Designing a minibinder for a phage gp6-like head-tail connector protein

This site asks a binder to cover an exposed patch of aromatic and aliphatic side chains while accommodating the many acidic groups around it. The target is a phage gp6-like head-tail connector protein from Candidatus Saccharibacteria, and the binder has 90 residues. All structures and outcomes here are computed, with each effect judged by comparing how a prediction model rates the interfaces.

Target sequence: MSTDLAEIAIRDGIKLADEIKSATTESQLDELENKIEKYTIFLDNNFSYSNDSLPEDNRFCELSFYIYMALNEKRDHLDYYNANPEITSDGVLDFLDFLDSKKWL

Starting binder: SPNELIDYTPEEELELFFELIRALKKMSVEELRAAAESASESEVGRGKKAVLESYLANGGGINHVVIRDAVRLVNAMKRYGLTVAEALAQ

Predicted complex (target, then binder):
């Protein structure tokens, strides 16, 4: 029985978002960047369309944009989020909102 | 929220990203190379050079490397309040 590629993208995206949320060190974020690169390669391979005209015709661009922005926002404000561990970073929330919207399908 | 100094909505950030990619698509190979060679040593200039070089290396197409580098440049543009045109002039 084959698994829907969109379900894999959602499952793996949620897992990465949880890992970004839980990260407390630059070293953990560096390791996550490698996992995120593998995730964006997966998106590129399975949701990319030939794009000779406009980037918005390429669905992986939007999802890849948001996960990288989530990583960067967490990294840029790591001291703040470490001091306020109950707060989920804005970048993670934005990524999860976009993922859940399914506008990237 | 730590992001209140420059108030971009997620949609505005995405539009900056699309504007950047559209700008790259309009440039000739010669223009792309010249822009990469002339890039400044600032954070924005280094980001500009990286995305131009990855875009050239990918034959003028979009892949995960180009997107990674473009996102890094967009993040720097937000920090300094730059338009796409201003960033590509760095």
């Amino acid at each position: 029985m084959s698994t829907d590629l969109a379900e894999i993208a959602i499952r793996d995206g949620i897992k990465l978002a949880d890992e970004i949320k839980s990260a407390t060190t630059e070293s953990q974020l560096d390791e996550l960047e490698n996992k995120i690169e593998k995730y964006t390669i997966f998106l590129d391979n399975n949701f990319s369309y030939s794009n000779d005209s406009l980037p918005e015709d390429n669905r992986f661009c939007e999802l890849s944009f948001y996960i990288y922005m989530a990583l960067n926002e967490k990294r840029d404000h790591l001291d703040y989020y470490n001091a306020n561990p109950e707060i989920t970073s804005d970048g993670v929330l934005d990524f999860l909102d976009f993922l859940d919207s399914k506008k990237w399908l | 929220s730590p992001n209140e100094l420059i108030d971009y909505t997620p949609e505005e950030e995405l539009e900056l990203f699309f504007e950047l990619i559209r700008a790259l698509k309009k440039m000739s190979v010669e223009e792309l190379r010249a822009a990469a060679e002339s890039a400044s040593e600032s954070e924005v200039g280094r980001g500009k050079k990286a995305v131009l070089e990855s875009y050239l290396a990918n034959g003028g197409g979009i892949n995960h490397v180009v997107i990674r580098d473009a996102v890094r440049l967009v993040n720097a543009m937000k920090r300094y309040g730059l338009t796409v045109a201003e960033a590509l002039a760095q």

The binder's first helix lays L14, F17 and F18 across a surface formed by target P55, E62, F65 and Y66. Its fourth helix places V71 against target F65, Y68 and M69, while H64, R72 and R79 pair with target D44, E33 and D76, respectively. Each candidate carries swaps in the binder and is compared with the parent sequence, the best design so far.

The first candidate combines E13S, R22W and K78Y, and predicted binding is essentially unchanged. The serine still touches target F65. Tryptophan trades the arginine's salt bridge with target E56 for contact with L54, and tyrosine loses the lysine's contact with target M69. These peripheral contacts may be dispensable, or their loss may be offset elsewhere. The parent sequence stays.

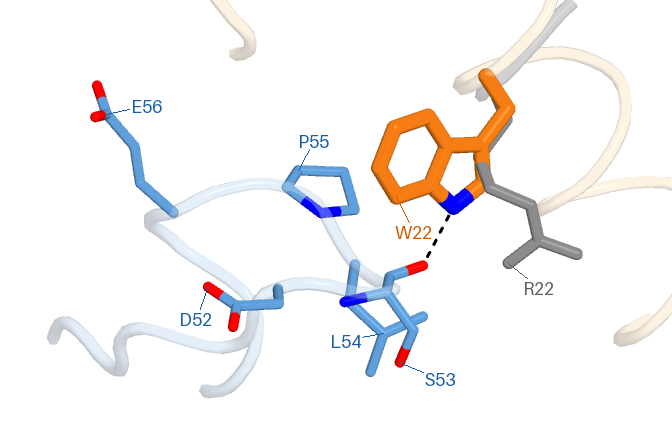
R22W near target L54, P55 and E56, with the old side chain in gray, the new one in orange and target residues in blue. The close-ups each come from a single predicted structure, whose polar contacts are dashed; a bond that most other predictions lack is treated as absent in the text.

F18Y alone also leaves predicted affinity about level. The ring keeps its contacts with target P55, E56 and E62, and the added hydroxyl forms a hydrogen bond to E62. That bond brings no evident benefit in this background, and the swap is set aside.

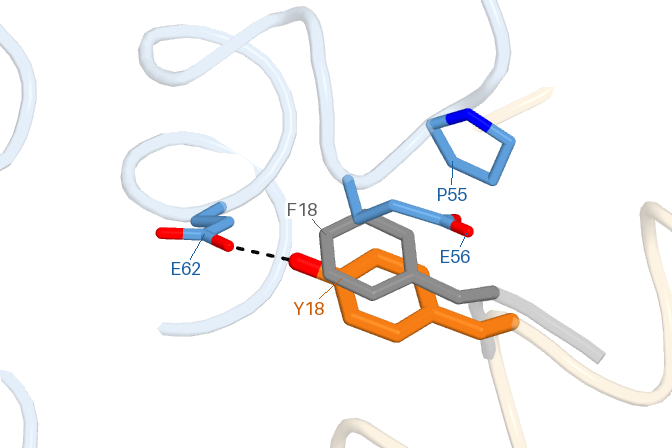
F18Y beside target P55, E56 and E62.

With E13L, R68N and V71L, the binder is less likely to bind, by the model. L13 reaches target M69 as well as F65, and L71 keeps the valine's partners, but N68 only grazes target Y68 and E33. Binder H64 and N75 lose their hydrogen bonds to target D44 and D76. The bulkier leucine at 71 may displace the helix, although the three swaps cannot be separated. None is kept.

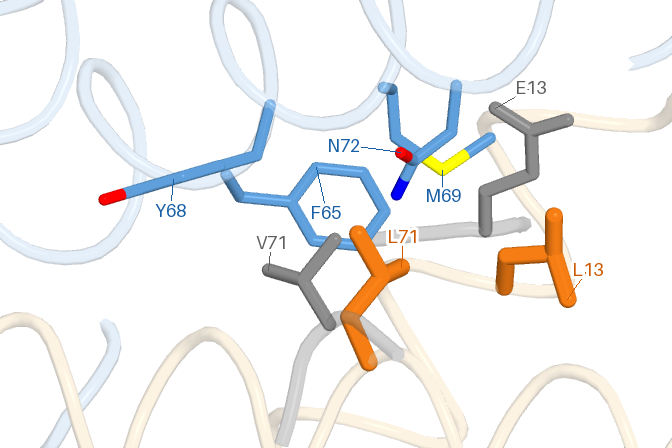
V71L and E13L with target F65, Y68, M69 and N72.

V71K is predicted to impair binding severely, and the model cannot place the variant with confidence. Valine sits against target F65, Y68 and M69, so a lysine here would probably have to bury its charge among nonpolar groups, whatever acids lie farther out. Valine stays.

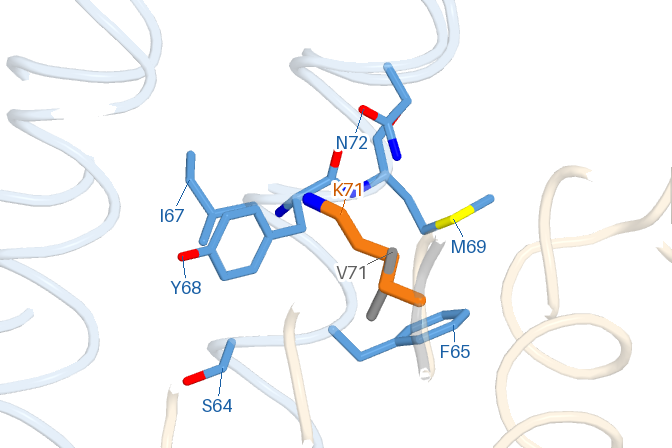
V71K, laid onto the earlier design's pose, among target F65, Y68, M69 and N72.

Predicted affinity also falls sharply with H64R, again leaving no reliable bound arrangement. Histidine rests on target T40 and I41 and hydrogen bonds to D44. Arginine could pair with an aspartate in principle, but it is plausibly too long for this close approach. The swap is dropped.

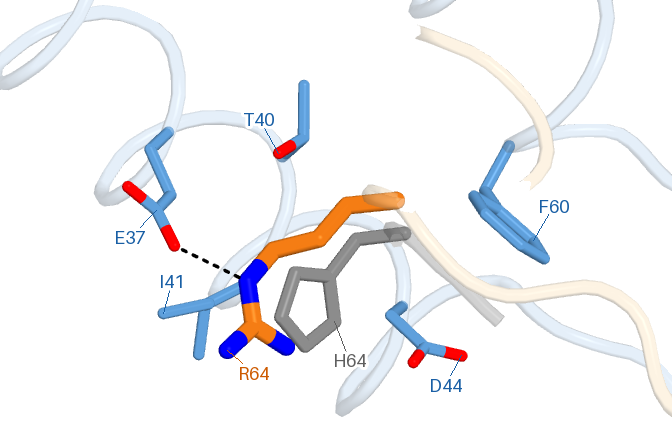
H64R near target E37, T40, I41, D44 and F60.

N75F makes predicted binding stronger. Asparagine offers a hydrogen bond to target D76, whereas phenylalanine lies across target M69, N72, E73 and D76. The ring seems to extend the nonpolar contact along the target helix, outweighing the loss of that bond and of binder K78's contact with M69. This candidate becomes the parent sequence.

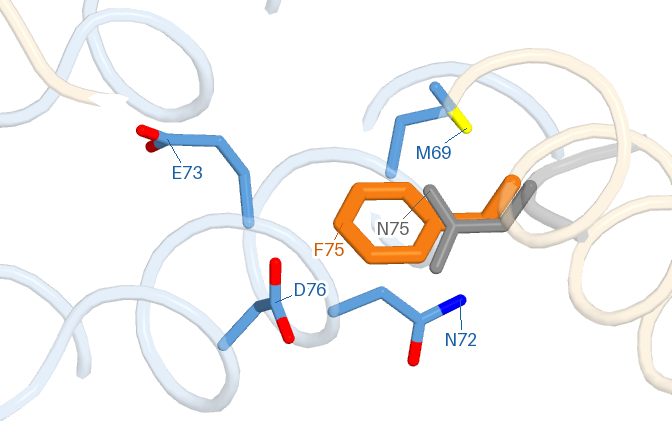
N75F against target M69, N72, E73 and D76.

Adding R22A, R68E and F75Y makes little difference to the score. Alanine gives up the salt bridge with target E56, and glutamate still touches target Y68 but brings a like charge near E33. Tyrosine keeps the ring's contacts and adds a hydrogen bond to target D76. Gains and losses may cancel, and the parent sequence retains R22, R68 and F75.

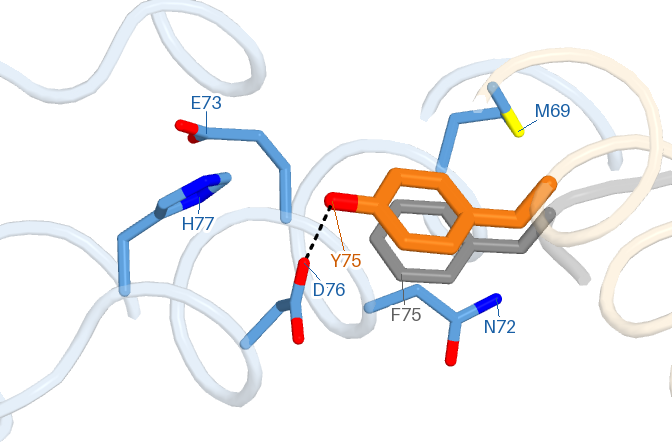
F75Y with target M69, N72, E73, D76 and H77.

F18Y returns, now alongside F75, and predicted affinity rises. The tyrosine touches target P55 and again hydrogen bonds to E62, while binder N3 gains a hydrogen bond to target D90. The E62 bond also formed when this swap was neutral, so it cannot by itself explain the difference. The benefit appears to depend on the background, and Y18 is carried forward.

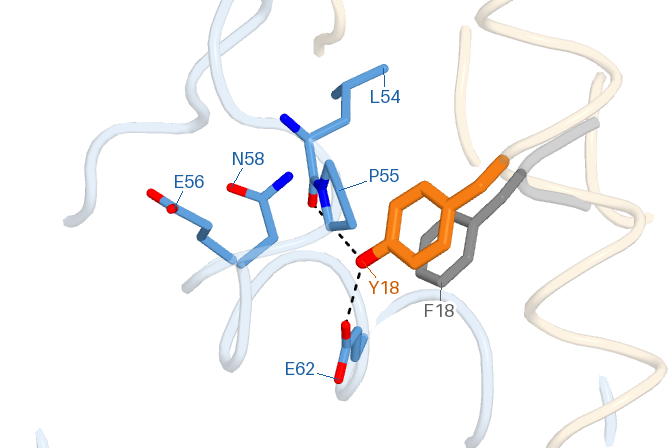
F18Y near target L54, P55, E56, N58 and E62.

A candidate with L14E, H64S and Y80H is about as likely to bind as the parent sequence, by the model. Glutamate keeps contact with target F65 and hydrogen bonds to Y66, while binder position 80 stays clear of the target. Serine loses target I41 but still touches T40 and hydrogen bonds to D44, suggesting that a small polar group can stand in for histidine. The swaps are not retained.

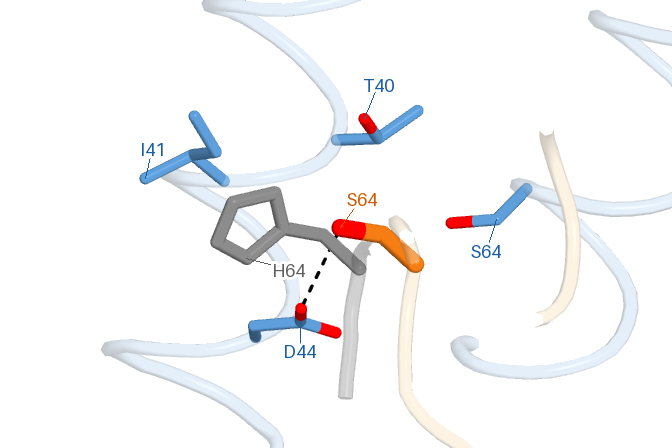
H64S beside target T40, I41, D44 and S64.

V65L has no appreciable effect on predicted binding. Valine makes no lasting contact with the target, and leucine merely brushes target E37, probably too lightly to matter. The parent sequence is unchanged.

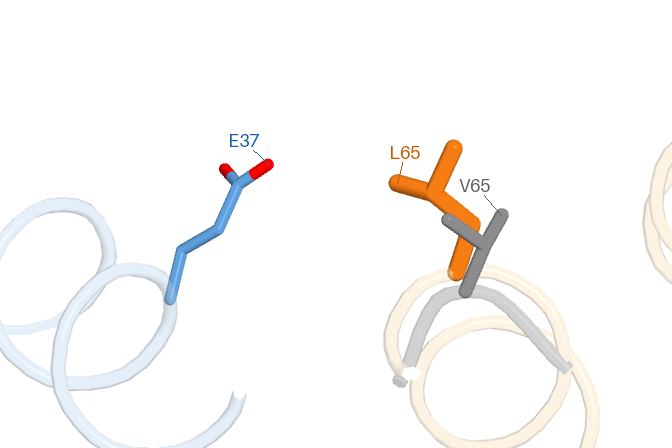
V65L near target E37.

With E4K, predicted affinity again holds steady. The glutamate has no regular partner, while lysine reaches target D90 and forms a salt bridge with D94. Elsewhere, binder Y18 loses target P55 and K25 loses its hydrogen bond to the backbone of target N51. An exposed ion pair on a loop may be worth little, and the swap is not adopted here.

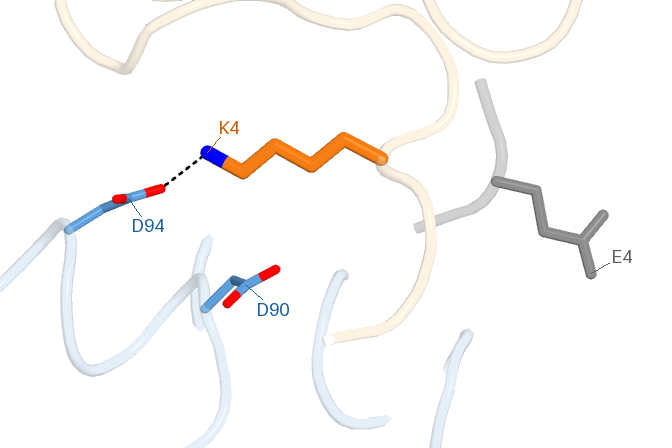
E4K near target D90 and D94, with the old binder laid onto the new pose.

Together, S1M, Y18K and H64A are far inferior by the score. Methionine trades a hydrogen bond to target D90 for contact with target Y80. Lysine forms a salt bridge with target E62 but loses the ring's contact with P55, and alanine touches target T40 and I41 without bonding to D44. Losing the ring, the D44 bond or both could account for the decline. All three are discarded.

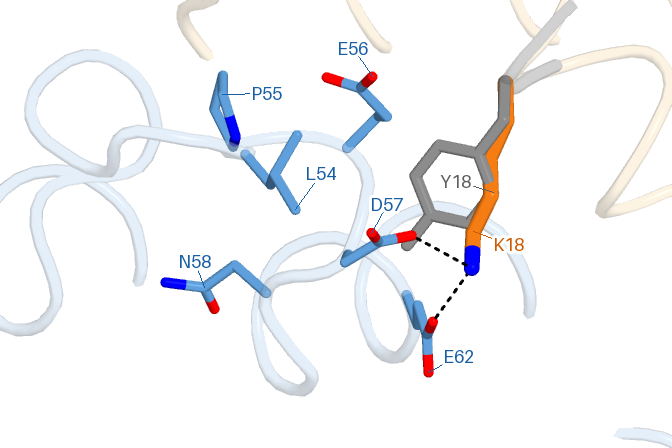
Y18K with target L54, P55, E56, D57, N58 and E62.

L5P neither improves nor impairs predicted binding to any clear degree. Neither residue holds on to the target. Binder S1 loses target D90 and P2 loses target H77 and Y80, which suggests that the binder's N-terminal contacts contribute little. Leucine stays.

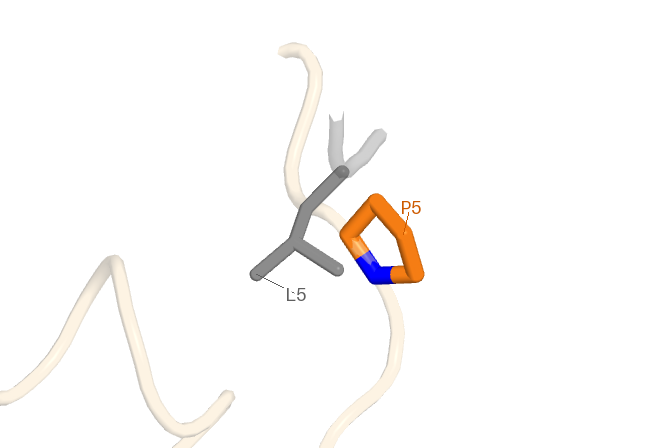
L5P, with no target residue close enough to be drawn.

Predicted binding is much weaker with P2Q, G60H and V71D. Glutamine loses the proline's contacts with target H77, Y80 and Y81, and histidine fails to engage the target where glycine skimmed N51. Aspartate remains against target F65 and Y68 but loses M69. Given the result with V71K, a charge in this nonpolar patch is the likeliest cause, though it is not isolated here. The parent sequence stands.

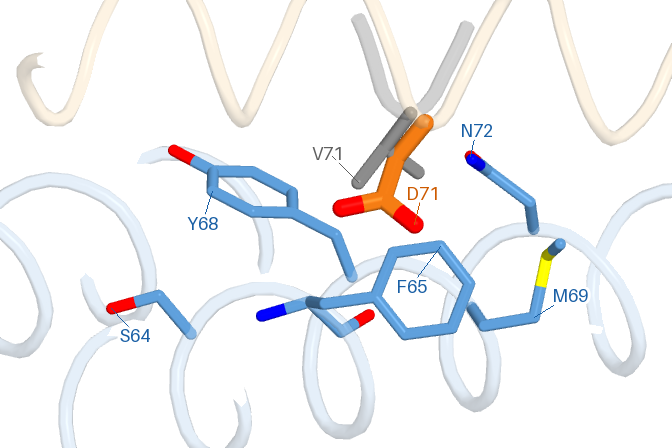
V71D among target S64, F65, Y68, M69 and N72.

The combination of E4K, D7E and F17S is predicted to improve binding. K4 has no stable partner this time, E7 only brushes target H77, and S17 touches target F65 as the phenylalanine did. The binder shifts, shedding N-terminal contacts while its Y18 gains target S53, F60 and F65. Removing the large ring at 17 may let Y18 settle into the hydrophobic patch, but no swap can be credited alone. All three enter the parent sequence.

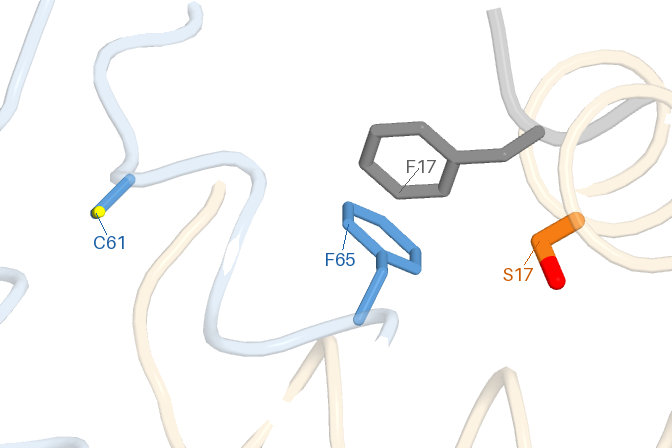
F17S beside target C61 and F65.

E7D, Y18K and L82V yield a candidate that is inferior by the score. D7 loses a faint contact with target H77, and position 82 remains away from the interface. Lysine forms salt bridges with target D57 and E62 but gives up the tyrosine's contacts with S53, L54, F60 and F65. The binder shifts again, and its I62 leaves target N58 and F60. Both candidates containing Y18K fare worse, suggesting that ion pairs do not replace the ring. These swaps are rejected.

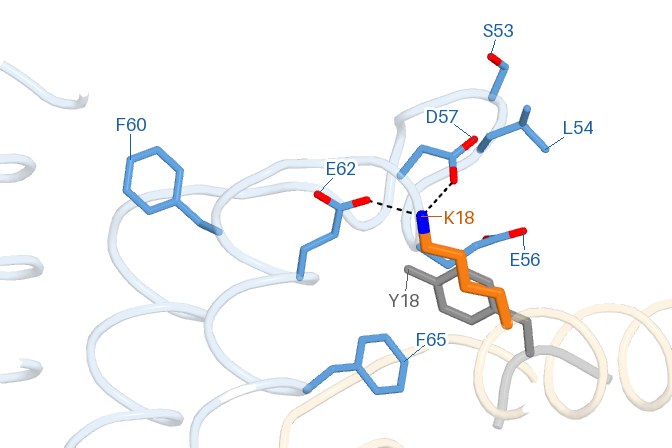
Y18K with target S53, L54, E56, D57, F60, E62 and F65.

The best design overall carries E4K, D7E, F17S, F18Y and N75F. Its interface is modelled with confidence, and its predicted binding is far stronger than that of the starting binder.

Final binder: SPNKLIEYTPEEELELSYELIRALKKMSVEELRAAAESASESEVGRGKKAVLESYLANGGGINHVVIRDAVRLVFAMKRYGLTVAEALAQ

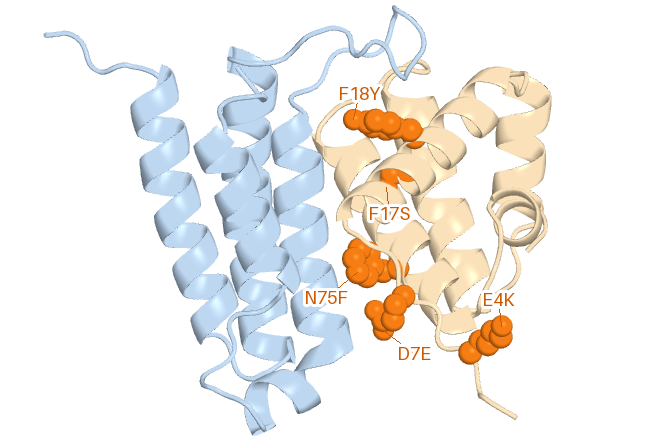
The final complex, with the target in pale blue, the binder in pale orange and side chains that differ from the start as orange spheres.

The predictions favor a binder that covers target F60, F65, Y68 and M69 with well-fitted nonpolar groups. Binder position 71 does best as a compact valine, supported by L14, I21 and I67 around target F65. Position 75 favors an aromatic ring over target M69, N72 and E73. Position 18 favors a tyrosine that can both reach the hydrophobic patch and hydrogen bond to target E62, perhaps helped by a small residue at 17. Position 64 appears to need a modestly sized polar side chain that can bond to target D44.

At the rim, binder R68, R72 and R79 pair with target E37, E33 and D76, though their individual value is not established, and extra contacts from the N-terminal loop seem to add little. The predictions argue against either charge at 71, arginine at 64 and probably lysine at 18. Although the target is acidic, a new positive charge is no substitute in these models for a side chain that fits.